The target was an addiction module antidote protein of the HigA family from Pseudomonadota, the antitoxin half of a bacterial toxin-antitoxin pair.

Target sequence: MTRISNPPHPGETLREDVLPALGLTVTEAAAQLGVTRAALSRVLNGRAAISPEMALRIEGWLGIENGGRADLWLAEQLAYDLAQARAKGMPKVIRARA

The binder was an antibody Fv, with this starting sequence: VH: EVQLVESGGGLVQPGRSLRLSCAASGFTNRFSISNWVRQAPGKGLEWVSGIYPTGGYTSYADSVQGRFTISRDNGKNSLYLQMNSLRAEDTALYFCAKLIFVARNGISTYVWGQGTMVTVSS VL: QSELTQPRSVSGSPGQSVTISCTGSSSNIGAGYGVHWYQQHPGKAPKLLISGDNKRPSGVPDRFSGSKSGNTASLTISGLQAEDEADYYCQSFVYSTSSWVFGTGTDVTVL

Modelled complex:
């Protein structure tokens, strides 16, 4: 798997790439996804993670053939979250001993 | 206008390596499923490999698994295929194809390059 | 790697209709994911003709139509024209391997 050293929040991909490609407003996209506009807006602005439920909604919305695979959206969220956590410094732990 | 230009093809001996490139222009959307598809002379289309925009997830046809590696560089708007341990049956015209979402009607499309020829022969 | 089965060739006179079948399995076409169709003229890259079973991208004439039932997809060319002489490929998606699978290809001849 190729890692990106400074991955964007996947909400940026939705906001900057997916919504414009579909020609949808935030309100229209939220309606199609079956969520409130406020809930979607938080994801689009990086204030909320893409949850497993939201990832499944995106999968049904886009279709797996069009980049909607839930597991891949969650992998993007994981990459972002881990990068943010690393930027805050590694936690102190003891190397496992057998 | 989106254009894809493949490069890096050529004549090589079996067992050698080549690296193919696919440069995209007129295309700034980072959400793009990208694929390599090949066509042996006089034969049909064969999917080779794909890479998803998020997480860098990659997939490969059984015939190339373990020998070929797909990668991309979003900063250069480029897609790559590293081909190792080349065999005669890898001889083909190699196309890159990238997904473009099109309008509210839900129709997606793939933009294809013109291909770069790889010939593996003694 | 699996292939989707298409007839090797079909032919028709100008103005007639031809239909190309594309038969797969429950793991690809039968799984409910969209089937794509491509047209390829000699020396050219493939061009997407039908997306998601039955949708025509902008610029594709309405004489091209697609359908799907069970494990079989079909492309119909109504009002066949000389420029429709080309190779045609179907394509499906396999979720479990995240791979594409193409049909064997059909050579359409306009008599």
């Amino acid at each position: 798997m190729t890692r990106i050293s400074n991955p964007p929040h996947p909400g940026e991909t939705l906001r900057e790439d997916v919504l414009p490609a579909l020609g949808l407003t935030v309100t229209e996209a939220a309606a199609q996804l079956g969520v409130t506009r406020a809930a979607l807006s938080r994801v689009l602005n990086g204030r909320a993670a893409i949850s497993p439920e939201m990832a499944l909604r995106i999968e049904g919305w886009l279709g797996i053939e069009n980049g909607g695979r839930a597991d891949l959206w969650l992998a993007e969220q994981l990459a972002y979250d881990l990068a943010q956590a690393r930027a805050k410094g590694m936690p102190k732990v003891i190397r496992a001993r057998a | 206008e989106v254009q894809l230009v493949e490069s890096g093809g050529g004549l090589v001996q079996p067992g050698r390596s080549l690296r193919l490139s696919c440069a995209a222009s007129g295309f700034t959307n980072r959400f793009s499923i990208s694929n390599w598809v090949r066509q042996a002379p006089g034969k049909g289309l064969e999917w080779v490999s794909g890479i998803y925009p998020t997480g860098g997830y990659t997939s490969y046809a059984d015939s190339v698994q373990g020998r070929f590696t797909i990668s991309r560089d979003n900063g250069k708007n480029s897609l790559y295929l590293q081909m190792n341990s080349l065999r005669a049956e890898d001889t083909a015209l190699y196309f890159c194809a990238k997904l473009i979402f099109v309008a509210r009607n839900g129709i997606s499309t793939y933009v294809w390059g013109q291909g770069t020829m790889v010939t593996v022969s003694s | 790697q699996s292939e989707l089965t298409q007839p090797r060739s079909v032919s028709g006179s100008p103005g007639q209709s031809v239909t190309i079948s594309c038969t797969g399995s429950s793991s690809n076409i039968g799984a409910g994911y969209g089937v794509h169709w491509y047209q390829q003229h000699p020396g050219k890259a493939p061009k997407l003709l039908i997306s998601g079973d039955n949708k025509r991208p902008s610029g594709v004439p309405d004489r091209f139509s697609g359908s799907k039932s069970g494990n079989t997809a079909s492309l119909t060319i109504s009002g066949l024209q000389a420029e429709d002489e080309a190779d045609y490929y179907c394509q499906s998606f396999v979720y479990s391997t995240s791979s594409w699978v193409f049909g064997t290809g059909t050579d359409v001849t306009v008599l």

The site centred on a target loop running from I64 to R69. Helices surrounded it, contributing T13, E16, D17, V18, A21 and L22, as well as L62, D71, L72, W73, A75 and E76.

Binder residues are marked HC for the heavy chain or LC for the light chain, and are numbered sequentially along each. Every structure and binding outcome here was computed, and none was measured. Each candidate was made from the best design so far, called the parent, and compared with it.

## Candidate 1: HC F31S+Y52F+R104Y

HC F31, in CDR-H1, lay against target T13, D17, V18, G67 and W73, while HC Y52, in CDR-H2, met target R69 and L72. HC R104, in CDR-H3, touched target L24, hydrogen-bonded to the G23 backbone and formed a salt bridge with E28. Introducing the three replacements decreased the binder's predicted affinity, and the parent was retained.

The complex could not be modelled reliably. Losing the widely engaged ring of HC F31 was a plausible cause, although its effect could not be separated from the others.

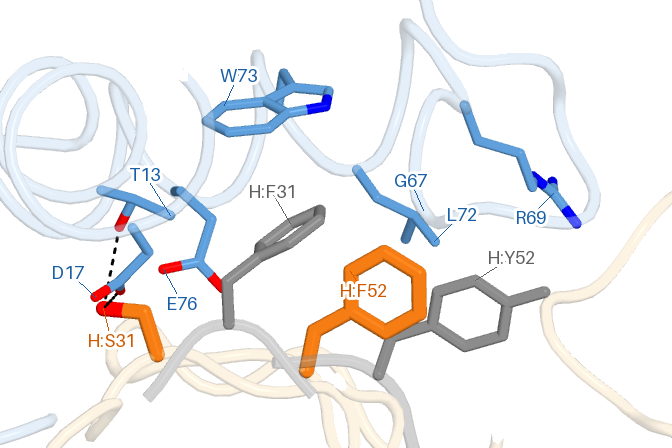
HC F31S and Y52F near target T13, D17, G67, R69, L72 and W73, with old side chains gray, new ones orange and target residues blue. Dashes in these pictures mark polar contacts in a single prediction; the description keeps to bonds found in a majority of the models.

## Candidate 2: HC T54V

HC T54, in CDR-H2, rested against target E76. With T54V, the binder was predicted to hold the target more firmly, and this candidate became the parent.

The valine contacted target L72 and W73, and HC Y52 gained hydrogen bonds to the backbone of target G68 and R69. Valine resembles threonine in shape but has a methyl in place of the hydroxyl, which probably suited this hydrophobic patch of helix.

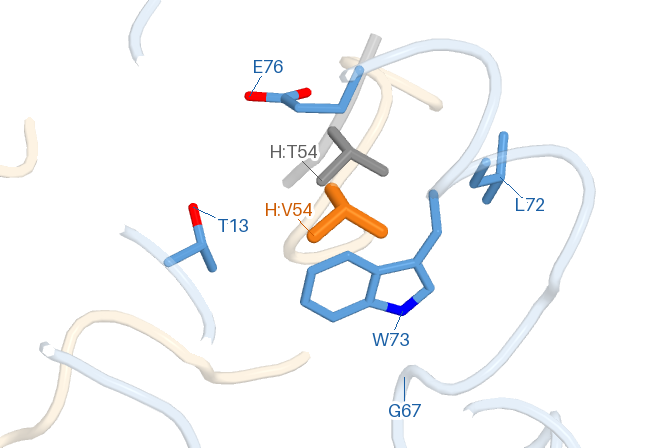
HC T54V beside target L72, W73 and E76.

## Candidate 3: HC G55R

HC G55, in CDR-H2, hydrogen-bonded through its backbone to target E76. With G55R in place, predicted binding fell, and the replacement was dropped.

No dependable structure emerged to explain the result. Arginine might seem a natural partner for the glutamate, but its long side chain may have been hard to fit where the backbone came so close to the target.

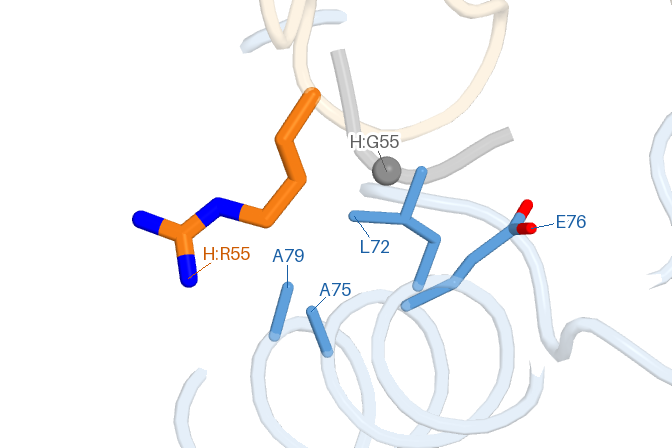
HC G55R beside target L72, A75, E76 and A79.

## Candidate 4: HC Y57A

HC Y57, further along CDR-H2, leaned on target L72. In the prediction, Y57A seemed to hurt binding, so the tyrosine stayed.

Alanine still reached target L72, and the contacts alone therefore did not explain the loss. A methyl group presumably covered less of the leucine than an aromatic ring had.

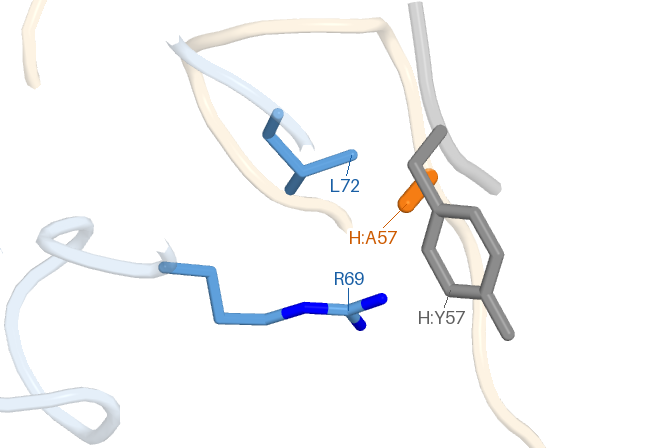
HC Y57A near target R69 and L72.

## Candidate 5: HC R104M

In the current parent, HC R104 of CDR-H3 only grazed target L22. With R104M engineered into it, the binder was expected to be an essentially unchanged partner, and the parent was kept.

Methionine made no lasting contact with the target. The arginine had already lost its starting salt bridge, so there was probably little to give up by removing its charge.

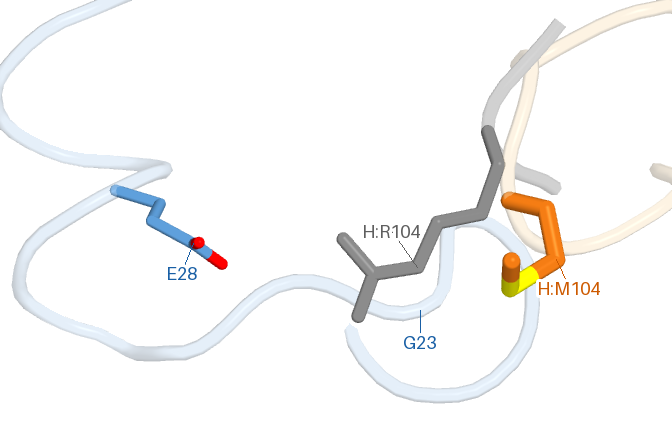
HC R104M with target G23 and E28.

## Candidate 6: LC A31G

LC A31, in CDR-L1, had no persistent contact with the target. Introducing A31G left the computed affinity about the same, and it was not carried forward.

Glycine likewise stayed clear of the target. The lost methyl group apparently did little for the interface, even indirectly.

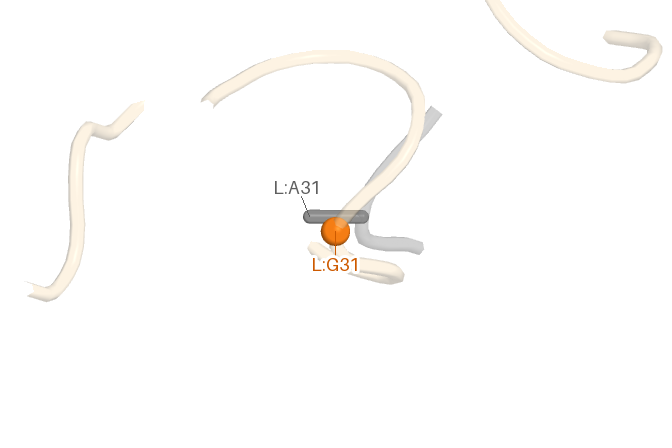
LC A31G, with no target residue near enough to be drawn.

## Candidate 7: HC S108T

HC S108, in CDR-H3, formed a hydrogen bond with target N66. With S108T, the modelled binder held the target about as firmly, and serine was retained.

Threonine only brushed target N66, even though it too carries a hydroxyl. Since the hydrogen bond disappeared at no evident cost, it had probably contributed little.

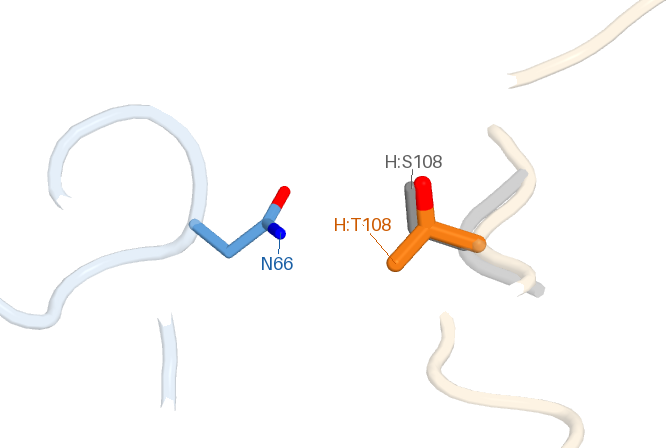
HC S108T beside target N66.

## Candidate 8: HC Y52V+F101S+S108H

HC Y52 now hydrogen-bonded to the target backbone at I64, G67, G68 and R69, and lay against G67, R69 and L72. In CDR-H3, HC F101 covered target A21, L22 and N66, and HC S108 bonded to the same asparagine. With all three replacements in place, predicted binding fell steeply, and the candidate was discarded.

No reliable binding arrangement was found. Removing two aromatic rings may have stripped contact from both sides of the target loop, while histidine added bulk near it, but no single replacement could be blamed.

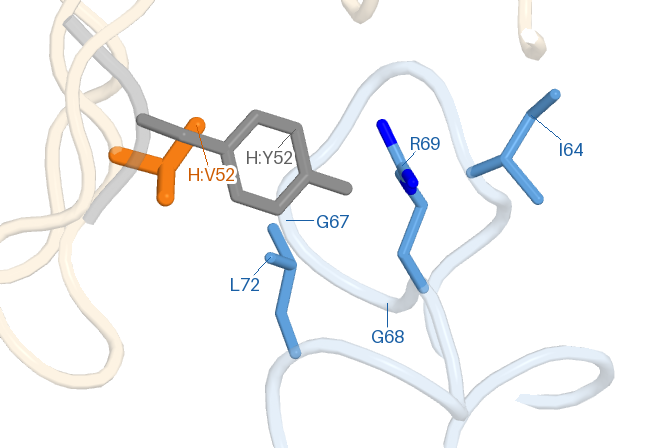
HC Y52V near target I64, G67, G68, R69 and L72.

## Candidate 9: HC Y52G

This replacement removed the whole HC Y52 side chain, which had bonded to the target loop's backbone and touched target L72. Y52G seemed to matter little for predicted binding, and the parent stayed as it was.

Glycine made only glancing contact with target L72 and E76, and the binder shifted. HC R30 gained a salt bridge to target E12, HC F31 a backbone hydrogen bond to target D17, and HC I33 contact with target L72. In exchange, HC N29, F31 and I33 lost interactions with target D17, L62 and N66, respectively. The new arrangement may have compensated for the missing tyrosine.

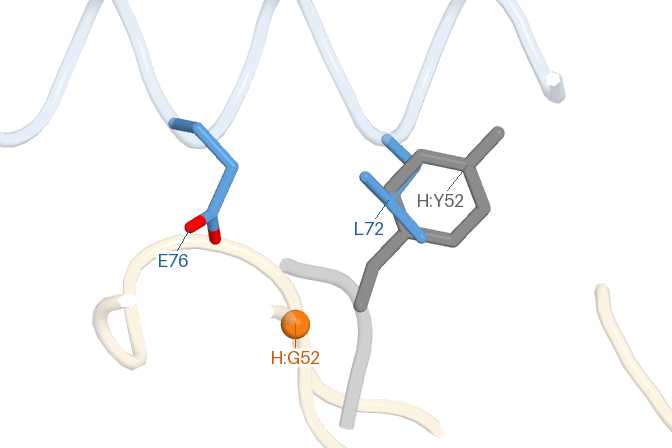
HC Y52G near target L72 and E76, with the old binder overlaid on the new pose.

## Candidate 10: HC Y52D+HC R104Y+LC Y95D

HC Y52 lay along the target loop, HC R104 skimmed target L22, and LC Y95, in CDR-L3, rested on target I64 and R69. Engineering in these replacements was predicted to give the target a looser partner, so none was kept.

The new contacts could not be established. One possibility was that the two aspartates lost aromatic packing and were costly to remove from water, despite the positive target R69 nearby.

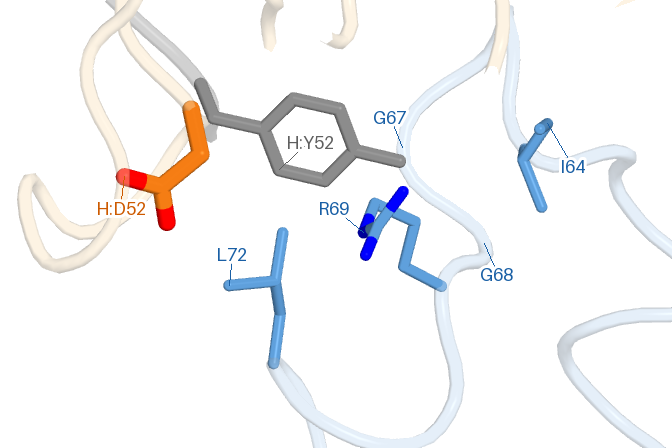
HC Y52D beside target I64, G67, G68, R69 and L72.

## Candidate 11: HC R30S+I33Q+A103P

In CDR-H1, HC R30 formed a salt bridge with target D17, and HC I33 contacted target N66 and G67. HC A103, in CDR-H3, lightly touched target A21, L22 and G23. Introducing the replacements greatly decreased predicted affinity, and the parent was retained.

The binder could not be placed with confidence. The lost charge pair, a polar group against the target loop, or a proline constraining CDR-H3 could each have contributed.

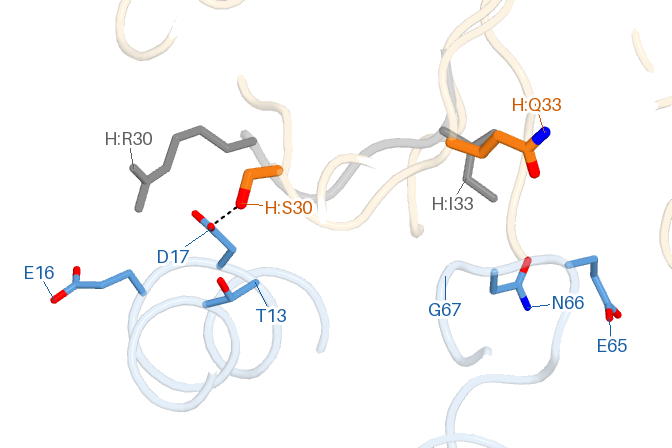
HC I33Q and R30S near target E16, D17, N66 and G67.

## Candidate 12: HC G55A

HC G55 contacted the target through its backbone hydrogen bond to E76. With G55A, the binder was predicted to hold the target more firmly, and it became the parent.

Alanine preserved that bond and added contact with target L72. Taken with the arginine result, this suggested room for a small nonpolar group, but not for a long, charged one.

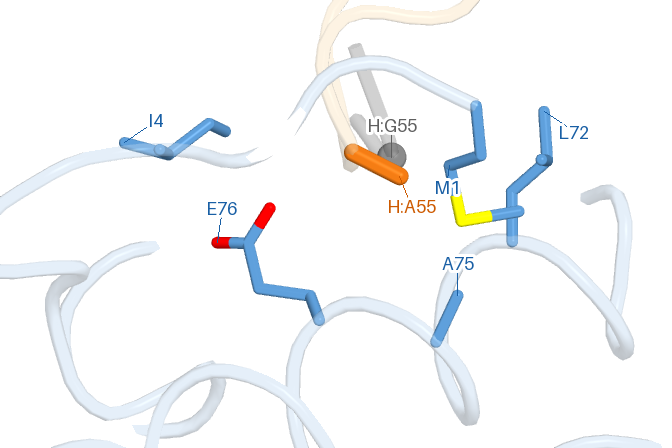
HC G55A beside target L72, A75 and E76.

## Candidate 13: HC L99K

HC L99, at the base of CDR-H3, sat against target N66. With L99K in place, computed binding rose, and the lysine was carried forward in the new parent.

Lysine hydrogen-bonded to target N66, probably offering the polar amide a better partner than leucine had. HC F31 also gained contact with target T13. The bond from HC S108 to target N66 and the contact of LC Y33 with target I64 were lost, but were apparently outweighed.

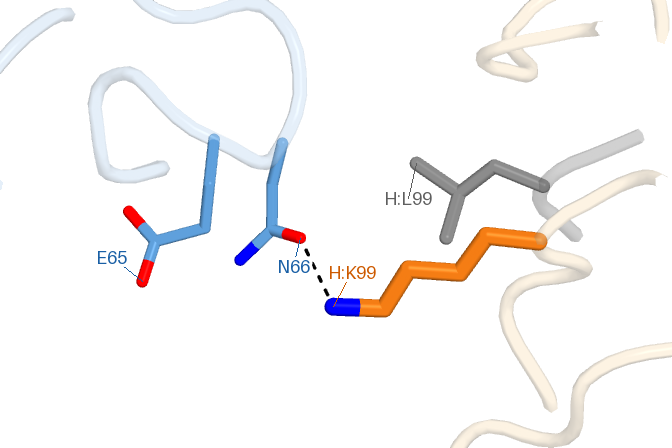
HC L99K near target E65 and N66.

## Candidate 14: HC P53N

HC P53, in CDR-H2, pressed against target G67. In the prediction, P53N seemed to hurt binding severely, and proline was kept.

Asparagine formed a hydrogen bond to the backbone of target N66. HC V54 gained contact with target G67 and LC Y33 with target I64, while HC F31 lost target T13. These changes did not readily explain so large a loss. Proline's rigid ring may have held CDR-H2 in a shape that fitted the target.

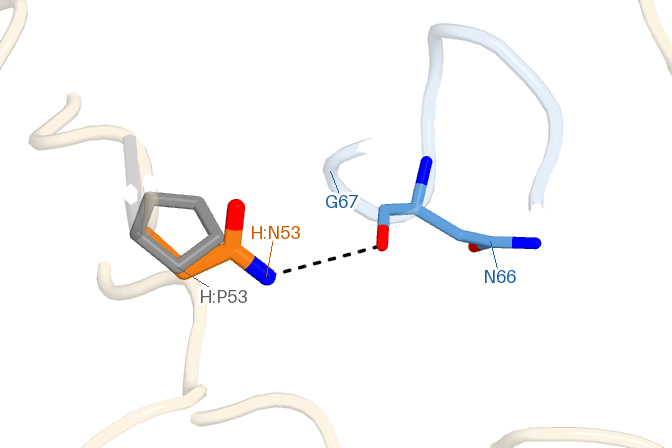
HC P53N beside target N66 and G67.

## Candidate 15: HC V54Y+A55V+Y57Q

All three CDR-H2 residues touched target L72. HC V54 also met target W73 and E76, and the HC A55 backbone bonded to that glutamate. Once these replacements were built in, the binder was expected to be a much looser partner, and they were dropped.

No trustworthy model of the complex resulted. Enlarging two adjacent residues may have crowded the helix. Losing the HC Y57 ring may have added to the cost, as Y57A suggested.

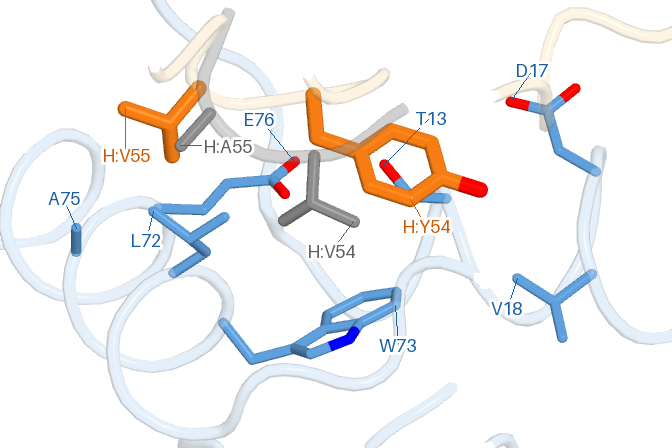
HC V54Y and A55V near target L72, W73, A75 and E76.

## Candidate 16: HC N29R+R30G+F101L

In CDR-H1 of this parent, HC N29 touched target A21, and HC R30 touched target D17 without a salt bridge. HC F101 lay over target A21, L22 and N66. Introducing the three replacements increased predicted affinity, and the candidate became the parent.

HC R29 formed a salt bridge with target D17, which HC G30 scarcely reached, and HC L101 kept the phenylalanine's partners. HC I33 lost contact with target N66, and HC R104 lost a salt bridge to target E28 that had reappeared in the parent. Moving the arginine one position may have aligned the charges better, although none of the replacements was tested alone.

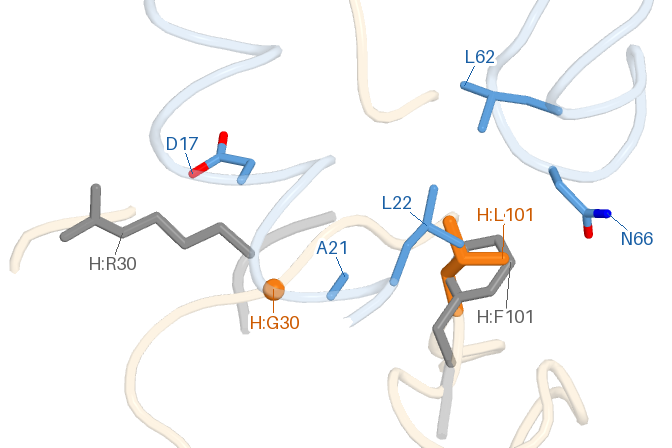
HC F101L and R30G near target D17, A21, L22 and N66.

## Candidate 17: LC F93R

LC F93, in CDR-L3, lay against target I64 and E65. With F93R, the binder was predicted to hold the target far less firmly, and the parent was retained.

Arginine made only fleeting contact with target E65 and formed no salt bridge. LC Y33 lost target E65 and LC Y95 lost target I64, although HC A55 gained packing against target E76. The phenylalanine had probably anchored an aromatic cluster that a flexible, charged side chain could not maintain.

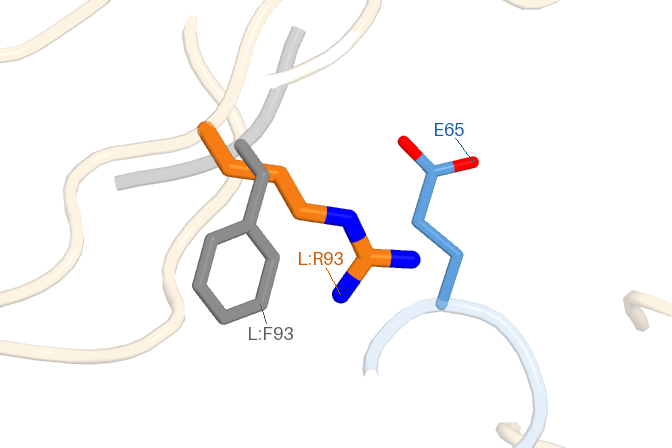
LC F93R near target E65, with the old binder overlaid on the new pose.

## What the predictions favored

The best design was candidate 16, which carried HC N29R+R30G+T54V+G55A+L99K+F101L and an unchanged LC. It was predicted to bind far better than the starting design, and its interface was modelled with confidence.

Final sequence: VH: EVQLVESGGGLVQPGRSLRLSCAASGFTRGFSISNWVRQAPGKGLEWVSGIYPVAGYTSYADSVQGRFTISRDNGKNSLYLQMNSLRAEDTALYFCAKKILVARNGISTYVWGQGTMVTVSS VL: QSELTQPRSVSGSPGQSVTISCTGSSSNIGAGYGVHWYQQHPGKAPKLLISGDNKRPSGVPDRFSGSKSGNTASLTISGLQAEDEADYYCQSFVYSTSSWVFGTGTDVTVL

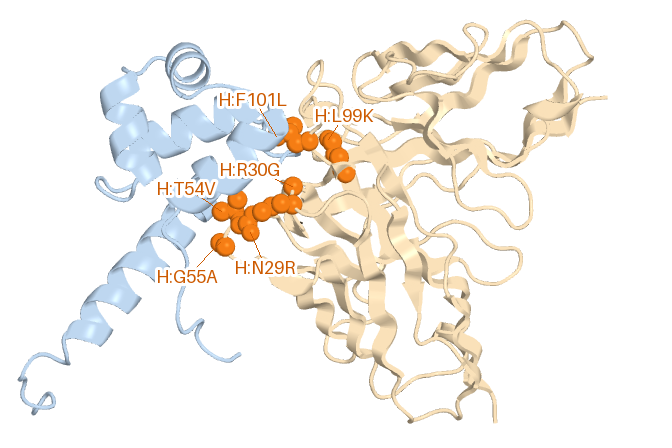
The whole final complex, with the target pale blue, the binder pale orange and side chains that differ from the start shown as orange spheres.

Against the target helix bearing L72, W73 and E76, the predictions favored compact nonpolar residues, valine at HC 54 and alanine at HC 55, with an aromatic ring at HC 57. Along the target loop, they favored proline at HC 53 against G67, a hydrogen-bond donor such as lysine at HC 99 for N66, and an aromatic LC F93 against I64 and E65, flanked by LC Y33 and Y95. HC Y52 bonded extensively to this loop, although a shifted binder could do without it.

The evidence elsewhere came from combined replacements and was less certain. It pointed to an aromatic HC F31 among target T13, V18 and W73, a CDR-H1 arginine able to reach target D17, and a hydrophobic residue at HC 101 over target A21 and L22.

The single replacements at HC 104, HC 108 and LC 31 made little predicted difference. The changes to avoid were bulky residues at HC 55 and possibly HC 54, loss of HC P53 or the HC Y57 ring, and charged residues in the LC aromatic cluster, even where the target offered an opposite charge nearby.